Side-chain swaps in a minibinder against Leptospirillum ribosome hibernation promoting factor

The starting design was a 69-residue minibinder whose beta strands lay against the C-terminal region of its target, the ribosome hibernation promoting factor from Leptospirillum. All structures and outcomes here were computed from a structural model, so they are plausible predictions that no measurement has checked.

Target sequence: MQITLTARHMEITEAIRSRIQEKLEILDRVAPENCRADVILAVEKFRQKVEVTLHANGRLIHAESVTNDLYASMDLAVDKLERQLVRFKEKIRHGHNMNGQSAKGAGEQSSSVSEKPLPELVKTKRFPVKPMSLDDAILQMELLDKDFFLYTDASSESLRVLYRRRDGSLGQIQPE

Starting binder: RIYLFEVDGIRIIVSENDYRASRPELDKSLIDVYDPEDGYRIIFFELPKSYLLVAFEDGRLIDADVYER

Backbone model:
Amino acid sequence: MQITLTARHMEITEAIRSRIQEKLEILDRVAPENCRADVILAVEKFRQKVEVTLHANGRLIHAESVTNDLYASMDLAVDKLERQLVRFKEKIRHGHNMNGQSAKGAGEQSSSVSEKPLPELVKTKRFPVKPMSLDDAILQMELLDKDFFLYTDASSESLRVLYRRRDGSLGQIQPE
Amino acid sequence: RIYLFEVDGIRIIVSENDYRASRPELDKSLIDVYDPEDGYRIIFFELPKSYLLVAFEDGRLIDADVYER
């Protein structure tokens, strides 16, 4: 597996490099061939973030974790990726379109509401809009660990928003 | 809360109940969808080179992504 490691506001020590390489090499046993990983490590005060994006067979598989311990964040992010990869292989093998669980909502919750806040600059991730079937869109949303996903439906050629409801079922919206 | 997005040089200020773009013609490109059963509000911005999708749950921002056209 080819690995690109980027660090923000921290140094990459040999221990850090070795640990992330070891963890990602474990994924080689379940990952498709020609997989590559982009890893971002970031530290800001008490938040130690690990983001991993796998590029596998033209698909993106993404996981991230933030904790007070960089190695714990690495372990959690890699564990998420492993589960996503296993589900990806199972869905291809069985031809199912089962919804995966989003384990969304750990980590960073529980902040208090503040009054009269200033506007917060929000960092966003960028994705291409691609033609997909509903089954492919569900899979991609699960592989990205997201609750909302925009795509173009291949059969109708219309934009669709797929979202996860609180009961675990999926909703779909046409933004027209 | 008030959130600022900058996408392709366009500034968009969003809260659950209000939104404003730095370019007035883009006000007509906004689609606002509300799912009252789950408390979700999904705001879709059609921009010249992209779409911005913003999702709120019970008044809190839970997701925001840019999709390239």

Below, residues numbered up to 69 belong to the binder, and those above 100 to the target. The binder paired backbones with the target in two places: I2 and L4 along E120 to V122, and V66 and E68 along K125 to V129. Y40, I42, F44, Y51, L53, A55, I62 and Y67 covered a largely hydrophobic face that included F148, L150, V161 and Y163. Around it, binder acids formed salt bridges with R126, K146, R165 and R166.

Each mutant was made from, and compared with, the best design so far, which I call the baseline.

1. I42A/F44W/V66E underperformed the starting design in silico. The model could not place it reliably, leaving only the old contacts as a guide. I42 had rested on F148 and Y163, F44 on L150, L159 and P175, and V66 on T124 and R126. A cavity at 42, crowding at 44 or a charge in the paired strand could each have been responsible.

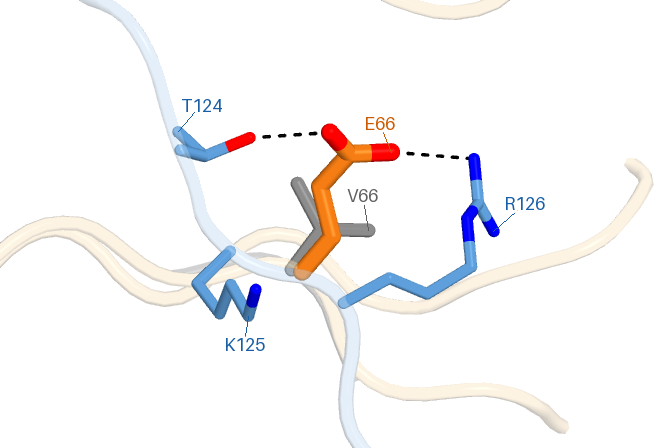
V66E beside target T124, K125 and R126, with the old side chain in gray, the new one in orange and target residues in blue. In every panel, a dashed line is a polar contact in that particular model; the discussion ignores those that don't recur across predictions.

2. A55L/Y67E came out far behind in the prediction, with no dependable binding mode. Y67 had lain against F127, V129, F149 and L150 and hydrogen-bonded to the L150 backbone, a setting that probably suits glutamate poorly. Leucine may also have been too large for the spot where A55 met F148.

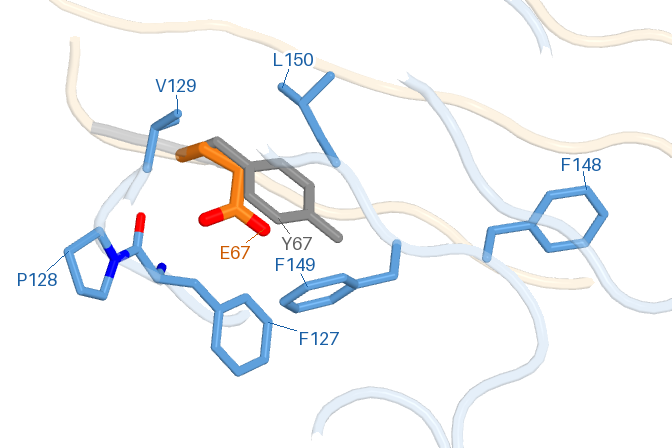
Y67E laid onto the earlier design's pose, near target F127, V129, F149 and L150.

3. With L52Y/D63E, predicted affinity was lower and the binder's position was uncertain. L52 had only grazed T124, while D63 had formed a salt bridge with K146. Glutamate kept the charge, so either its extra length or the bulk of tyrosine at 52 may have been at fault.

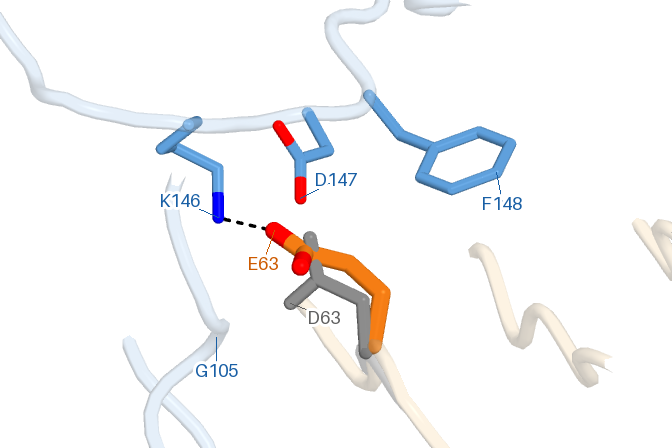
D63E with target K146, D147 and F148.

4. E57I/Y67R/E68L underperformed by a wide margin in silico and gave no trustworthy complex. It removed the acids that had paired with R166 and R126, and put a positive charge in the hydrophobic site of Y67. Any of these could have been costly.

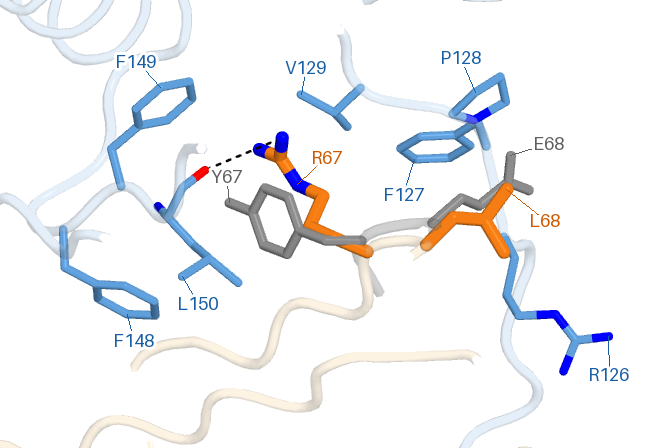
Y67R and E68L near target R126, F127, V129 and L150.

5. Predicted affinity was much lower for L4Y/L52H/V66F, which the model could not dock with confidence. L4 had sat against L121 and V66 against T124 and R126, and both had made backbone hydrogen bonds to the target. Aromatic rings may have disturbed both paired segments, though histidine at 52 could also have unsettled the binder's own sheet.

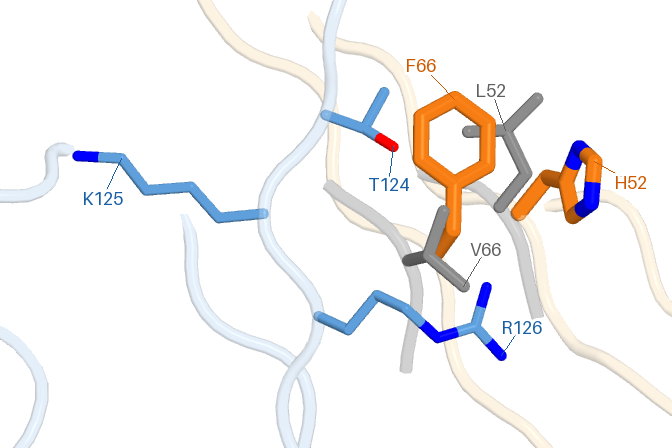
V66F and L52H laid onto the earlier design's pose, beside target T124, K125 and R126.

6. D32N/L61F came out ahead in the prediction and became the baseline. Position 32 had no persistent target contact before or after, and F61 leaned on V122 as leucine had. Elsewhere, Y34 took over I173 and P175 from V33 and I31, P36 met Y163, and D35 lost its hydrogen bond to Y163. These exchanges did not clearly explain the gain.

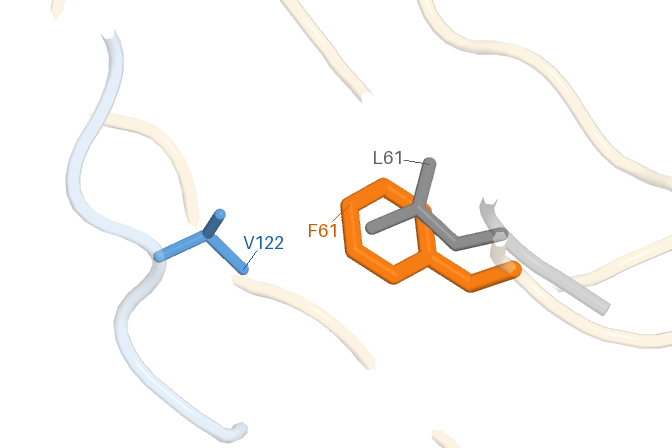
L61F next to target V122.

7. L53V/V66W fell far behind the new baseline in the prediction, and its placement was unreliable. L53 had reached F148, L150 and V161, which the shorter valine might not manage. Tryptophan at 66 replaced a small, strand-favoring residue and may not have fitted against T124 and R126.

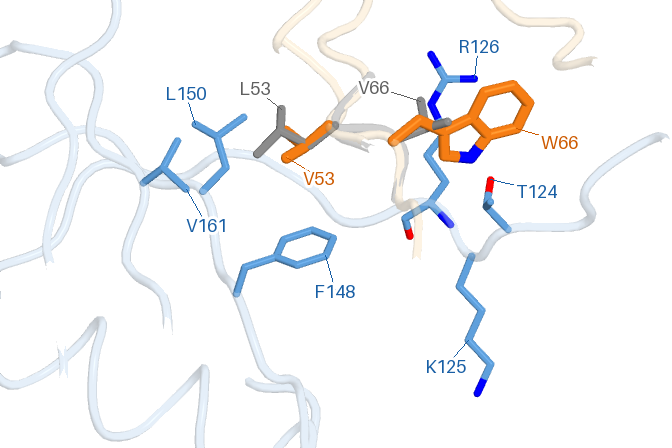
V66W and L53V with target T124, R126, F148, L150 and V161.

8. D38S/F44L/F61L strongly outperformed the baseline in silico and replaced it, keeping N32 and restoring the original L61, still against V122. S38 rested on R165, whereas D38 had only brushed R166. L44 kept L150 but gave up P175. The binder shifted, bringing I31 onto I173, Q174 and P175 while R1 and I2 lost their bonds to E120. A smaller residue at 44 may have allowed this reseating, but no swap was tested alone.

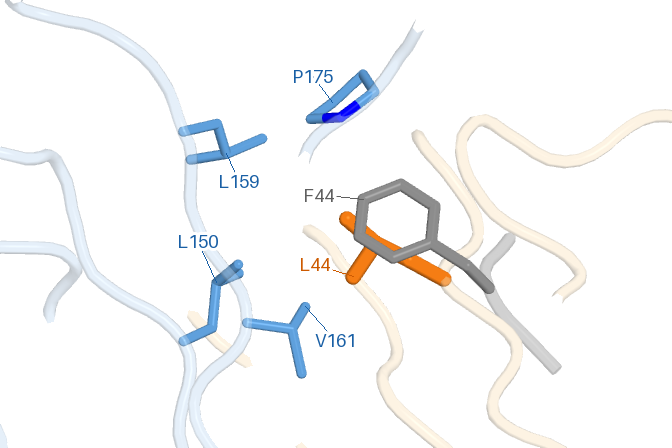
F44L among target L150, L159, V161 and P175.

9. For I42M/D65L, predicted affinity was far lower. M42 touched the same F148, Y163 and I173 as isoleucine had. L65 kept F127 and added F148 but lost the salt bridge to K146, and L53 came away from F148 and F149. The missing charge pair and looser central packing probably outweighed the new hydrophobic contact.

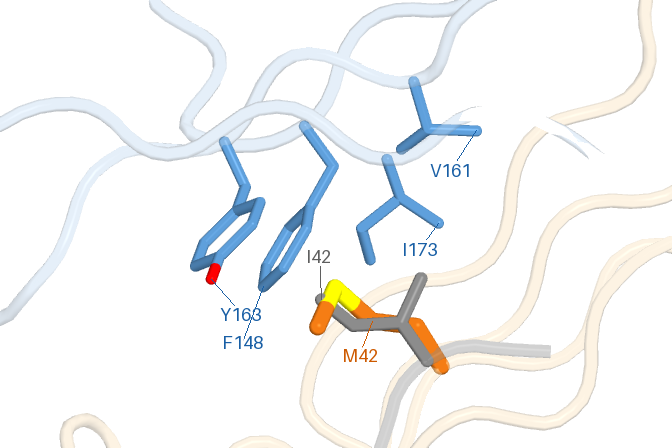
I42M against target F148, V161, Y163 and I173.

10. I2E/I43K had higher predicted affinity, and both swaps were carried forward. I43 had made no lasting target contact, but K43 formed a salt bridge with E108 in a target loop. E2 only skimmed K116 and P119, where isoleucine had packed against the proline. L4 and I13 picked up P119 instead, and D18 met S111. The new charge pair was a plausible contributor, though its effect could not be separated from that of I2E.

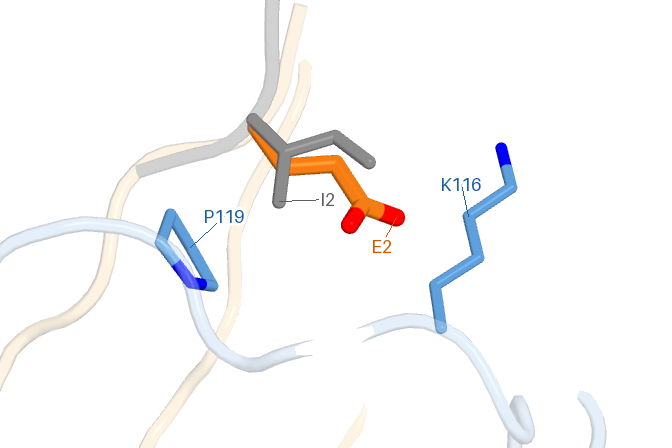
I2E near target K116 and P119, with the old binder laid onto the new pose.

11. V33M/D63N/A64V came out behind in the prediction. M33 held I173 but lost G105, and V64 made only glancing contact with V122 to T124. N63 stayed on F148 without the salt bridge to K146. Asparagine is about the size of aspartate, so any cost at that position probably came from the lost charge.

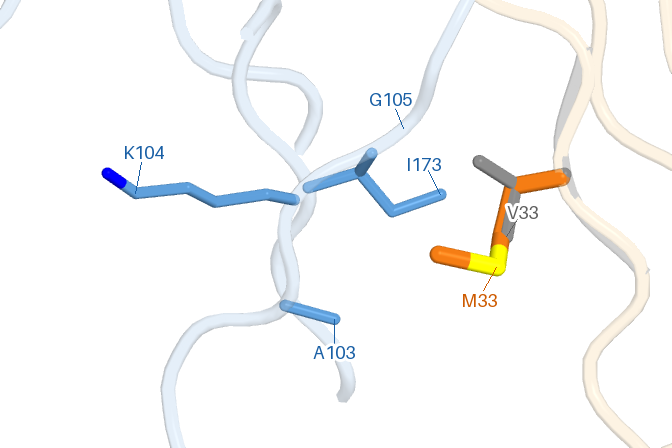
V33M with target A103, K104, G105 and I173.

12. In silico, L4I/D27V underperformed the baseline. I4 kept the leucine's contacts and added packing and a backbone hydrogen bond with E120. However, V27 lost the backbone bond to S110, and D18 and Y19 let go of S111 and E108. A weaker hold on that target loop may have outweighed the gains near the binder's N-terminus.

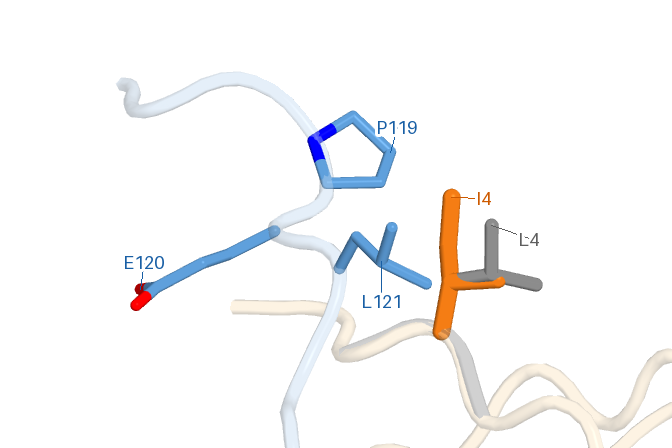
L4I beside target P119, E120 and L121, with the old binder laid onto the new pose.

13. F5R/R20A/A55E gave much lower predicted affinity and no well-defined complex. F5 had covered V122 and T124, R20 had lain along V113 and S114, and A55 had faced F148. Putting charges at two hydrophobic contacts while truncating the arginine probably removed too much favorable packing.

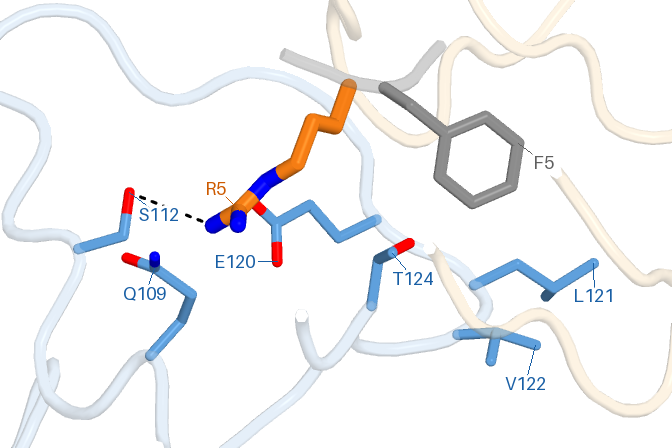
F5R near target E120, L121, V122 and T124.

14. K28S/L30Y/S38F finished far behind in the prediction. F38 reached more of the target than serine had, touching R165, R166 and D167. But position 30 lost its backbone hydrogen bond to G107, position 28 lost its faint contact with E108 and Q109, and D18 and Y19 shed contacts along Q109 to S111. Loosening this loop may again have mattered more than a local gain.

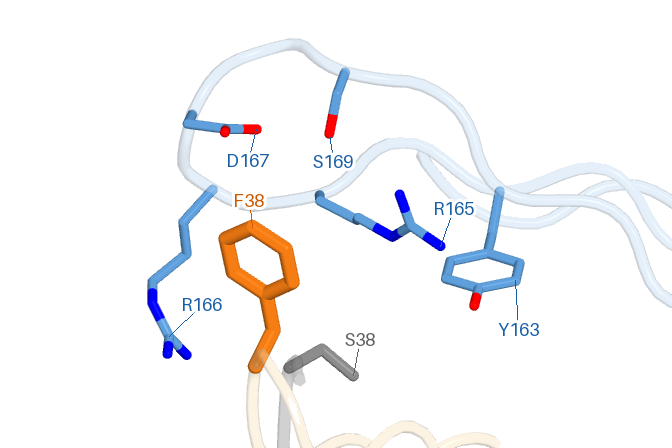
S38F with target Y163, R165, R166 and D167.

15. D27K/L53A/E57H underperformed heavily in silico. K27 preserved the backbone bond to S110, although D18 and Y19 lost contacts nearby. A53 reached only F148, where leucine had also met F149 and V161, and H57 gave up the salt bridge to R166. A gap in the hydrophobic center and the lost charge pair were both likely costs.

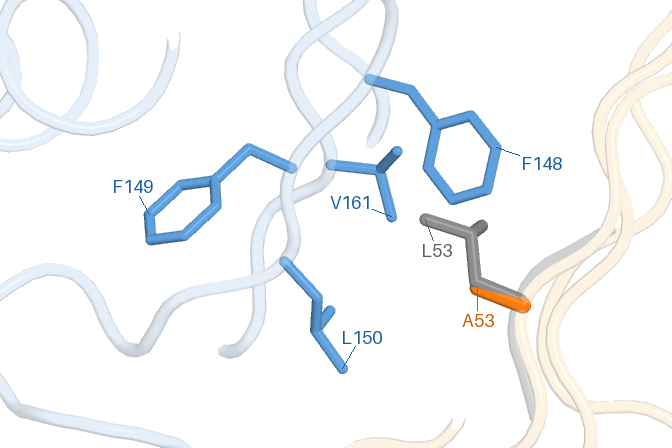
L53A facing target F148, F149, L150 and V161.

16. Predicted affinity was far lower with L30S/Y40E/Y67I, and the model found no convincing arrangement. The swaps removed the Y40 ring from F148 and Y163 and altered the residue that had paired with G107. Isoleucine kept position 67 hydrophobic but lacked the reach and hydroxyl of tyrosine, which may have added to the damage.

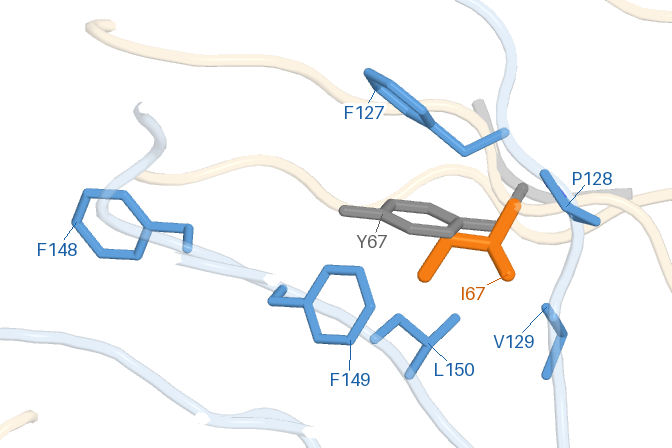
Y67I laid onto the earlier design's pose, near target F127, V129, F149 and L150.

17. L4M/D63Q/D65E trailed far behind the baseline in the prediction. M4 lost P119 but gained a backbone bond to E120. Q63 traded the K146 salt bridge for hydrogen bonds to the backbone of D147 and F148, while E65 kept its own bridge to K146. D18 and Y19 lost packing on the target loop. These mixed changes did not fully account for so large a drop.

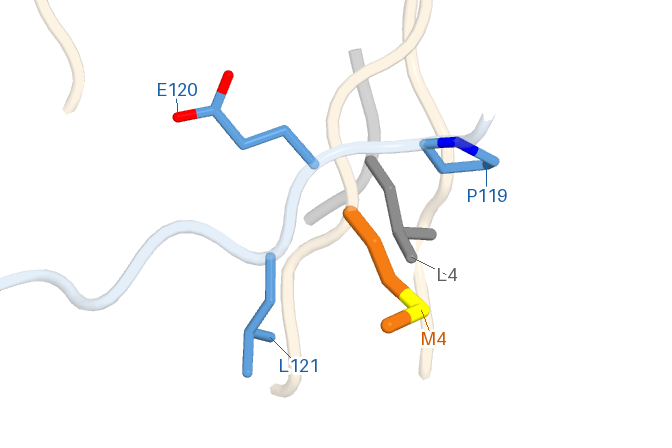
L4M beside target P119, E120 and L121.

18. D27T/D63V had much lower predicted affinity, and its docking could not be trusted. D27 had made a backbone bond with S110, and D63 had paired with K146 while touching F148. Every mutant that replaced D63 lost ground, even with glutamate, which suggested that both charge and length mattered there, though other swaps were always present.

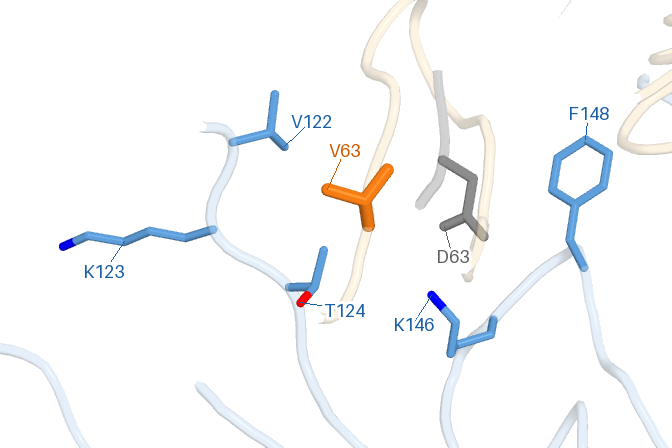
D63V laid onto the earlier design's pose, with target V122, T124, K146 and F148.

The best design overall was mutant 10, which carried I2E/D32N/D38S/I43K/F44L relative to the start. It came out far ahead of the starting design in the prediction, and its interface was modelled with confidence.

Final binder: REYLFEVDGIRIIVSENDYRASRPELDKSLINVYDPESGYRIKLFELPKSYLLVAFEDGRLIDADVYER

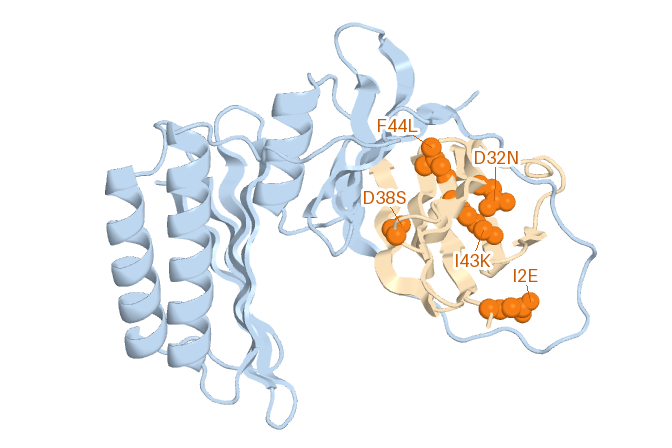
The whole final complex, with the target in pale blue, the binder in pale orange and the side chains that differ from the start as orange spheres.

Because swaps always came in groups, the preferences at single positions are inferences. The predictions favored a closely fitted hydrophobic surface over target F148, L150, V161 and Y163: tyrosines at binder positions 40, 51 and 67, mid-sized aliphatics at 42, 44 and 53, and a small alanine at 55. They also favored keeping L4 and F5 against V122, and a compact V66 in the strand paired with K125 and F127.

Around that center, the favored design had acids facing the target's basic residues, with D63 and D65 at K146, E57 at R166, D35 and E37 at R165, and D8 and E68 at R126. It also held the target loop from A106 to S111 through Y19, D27, S29, L30 and N32, with a lysine at 43 opposite E108. The predictions argued against charges in the hydrophobic center, large rings at 66, shorter side chains at 53, replacing Y67 or D63, and gaining a local contact at the expense of that loop.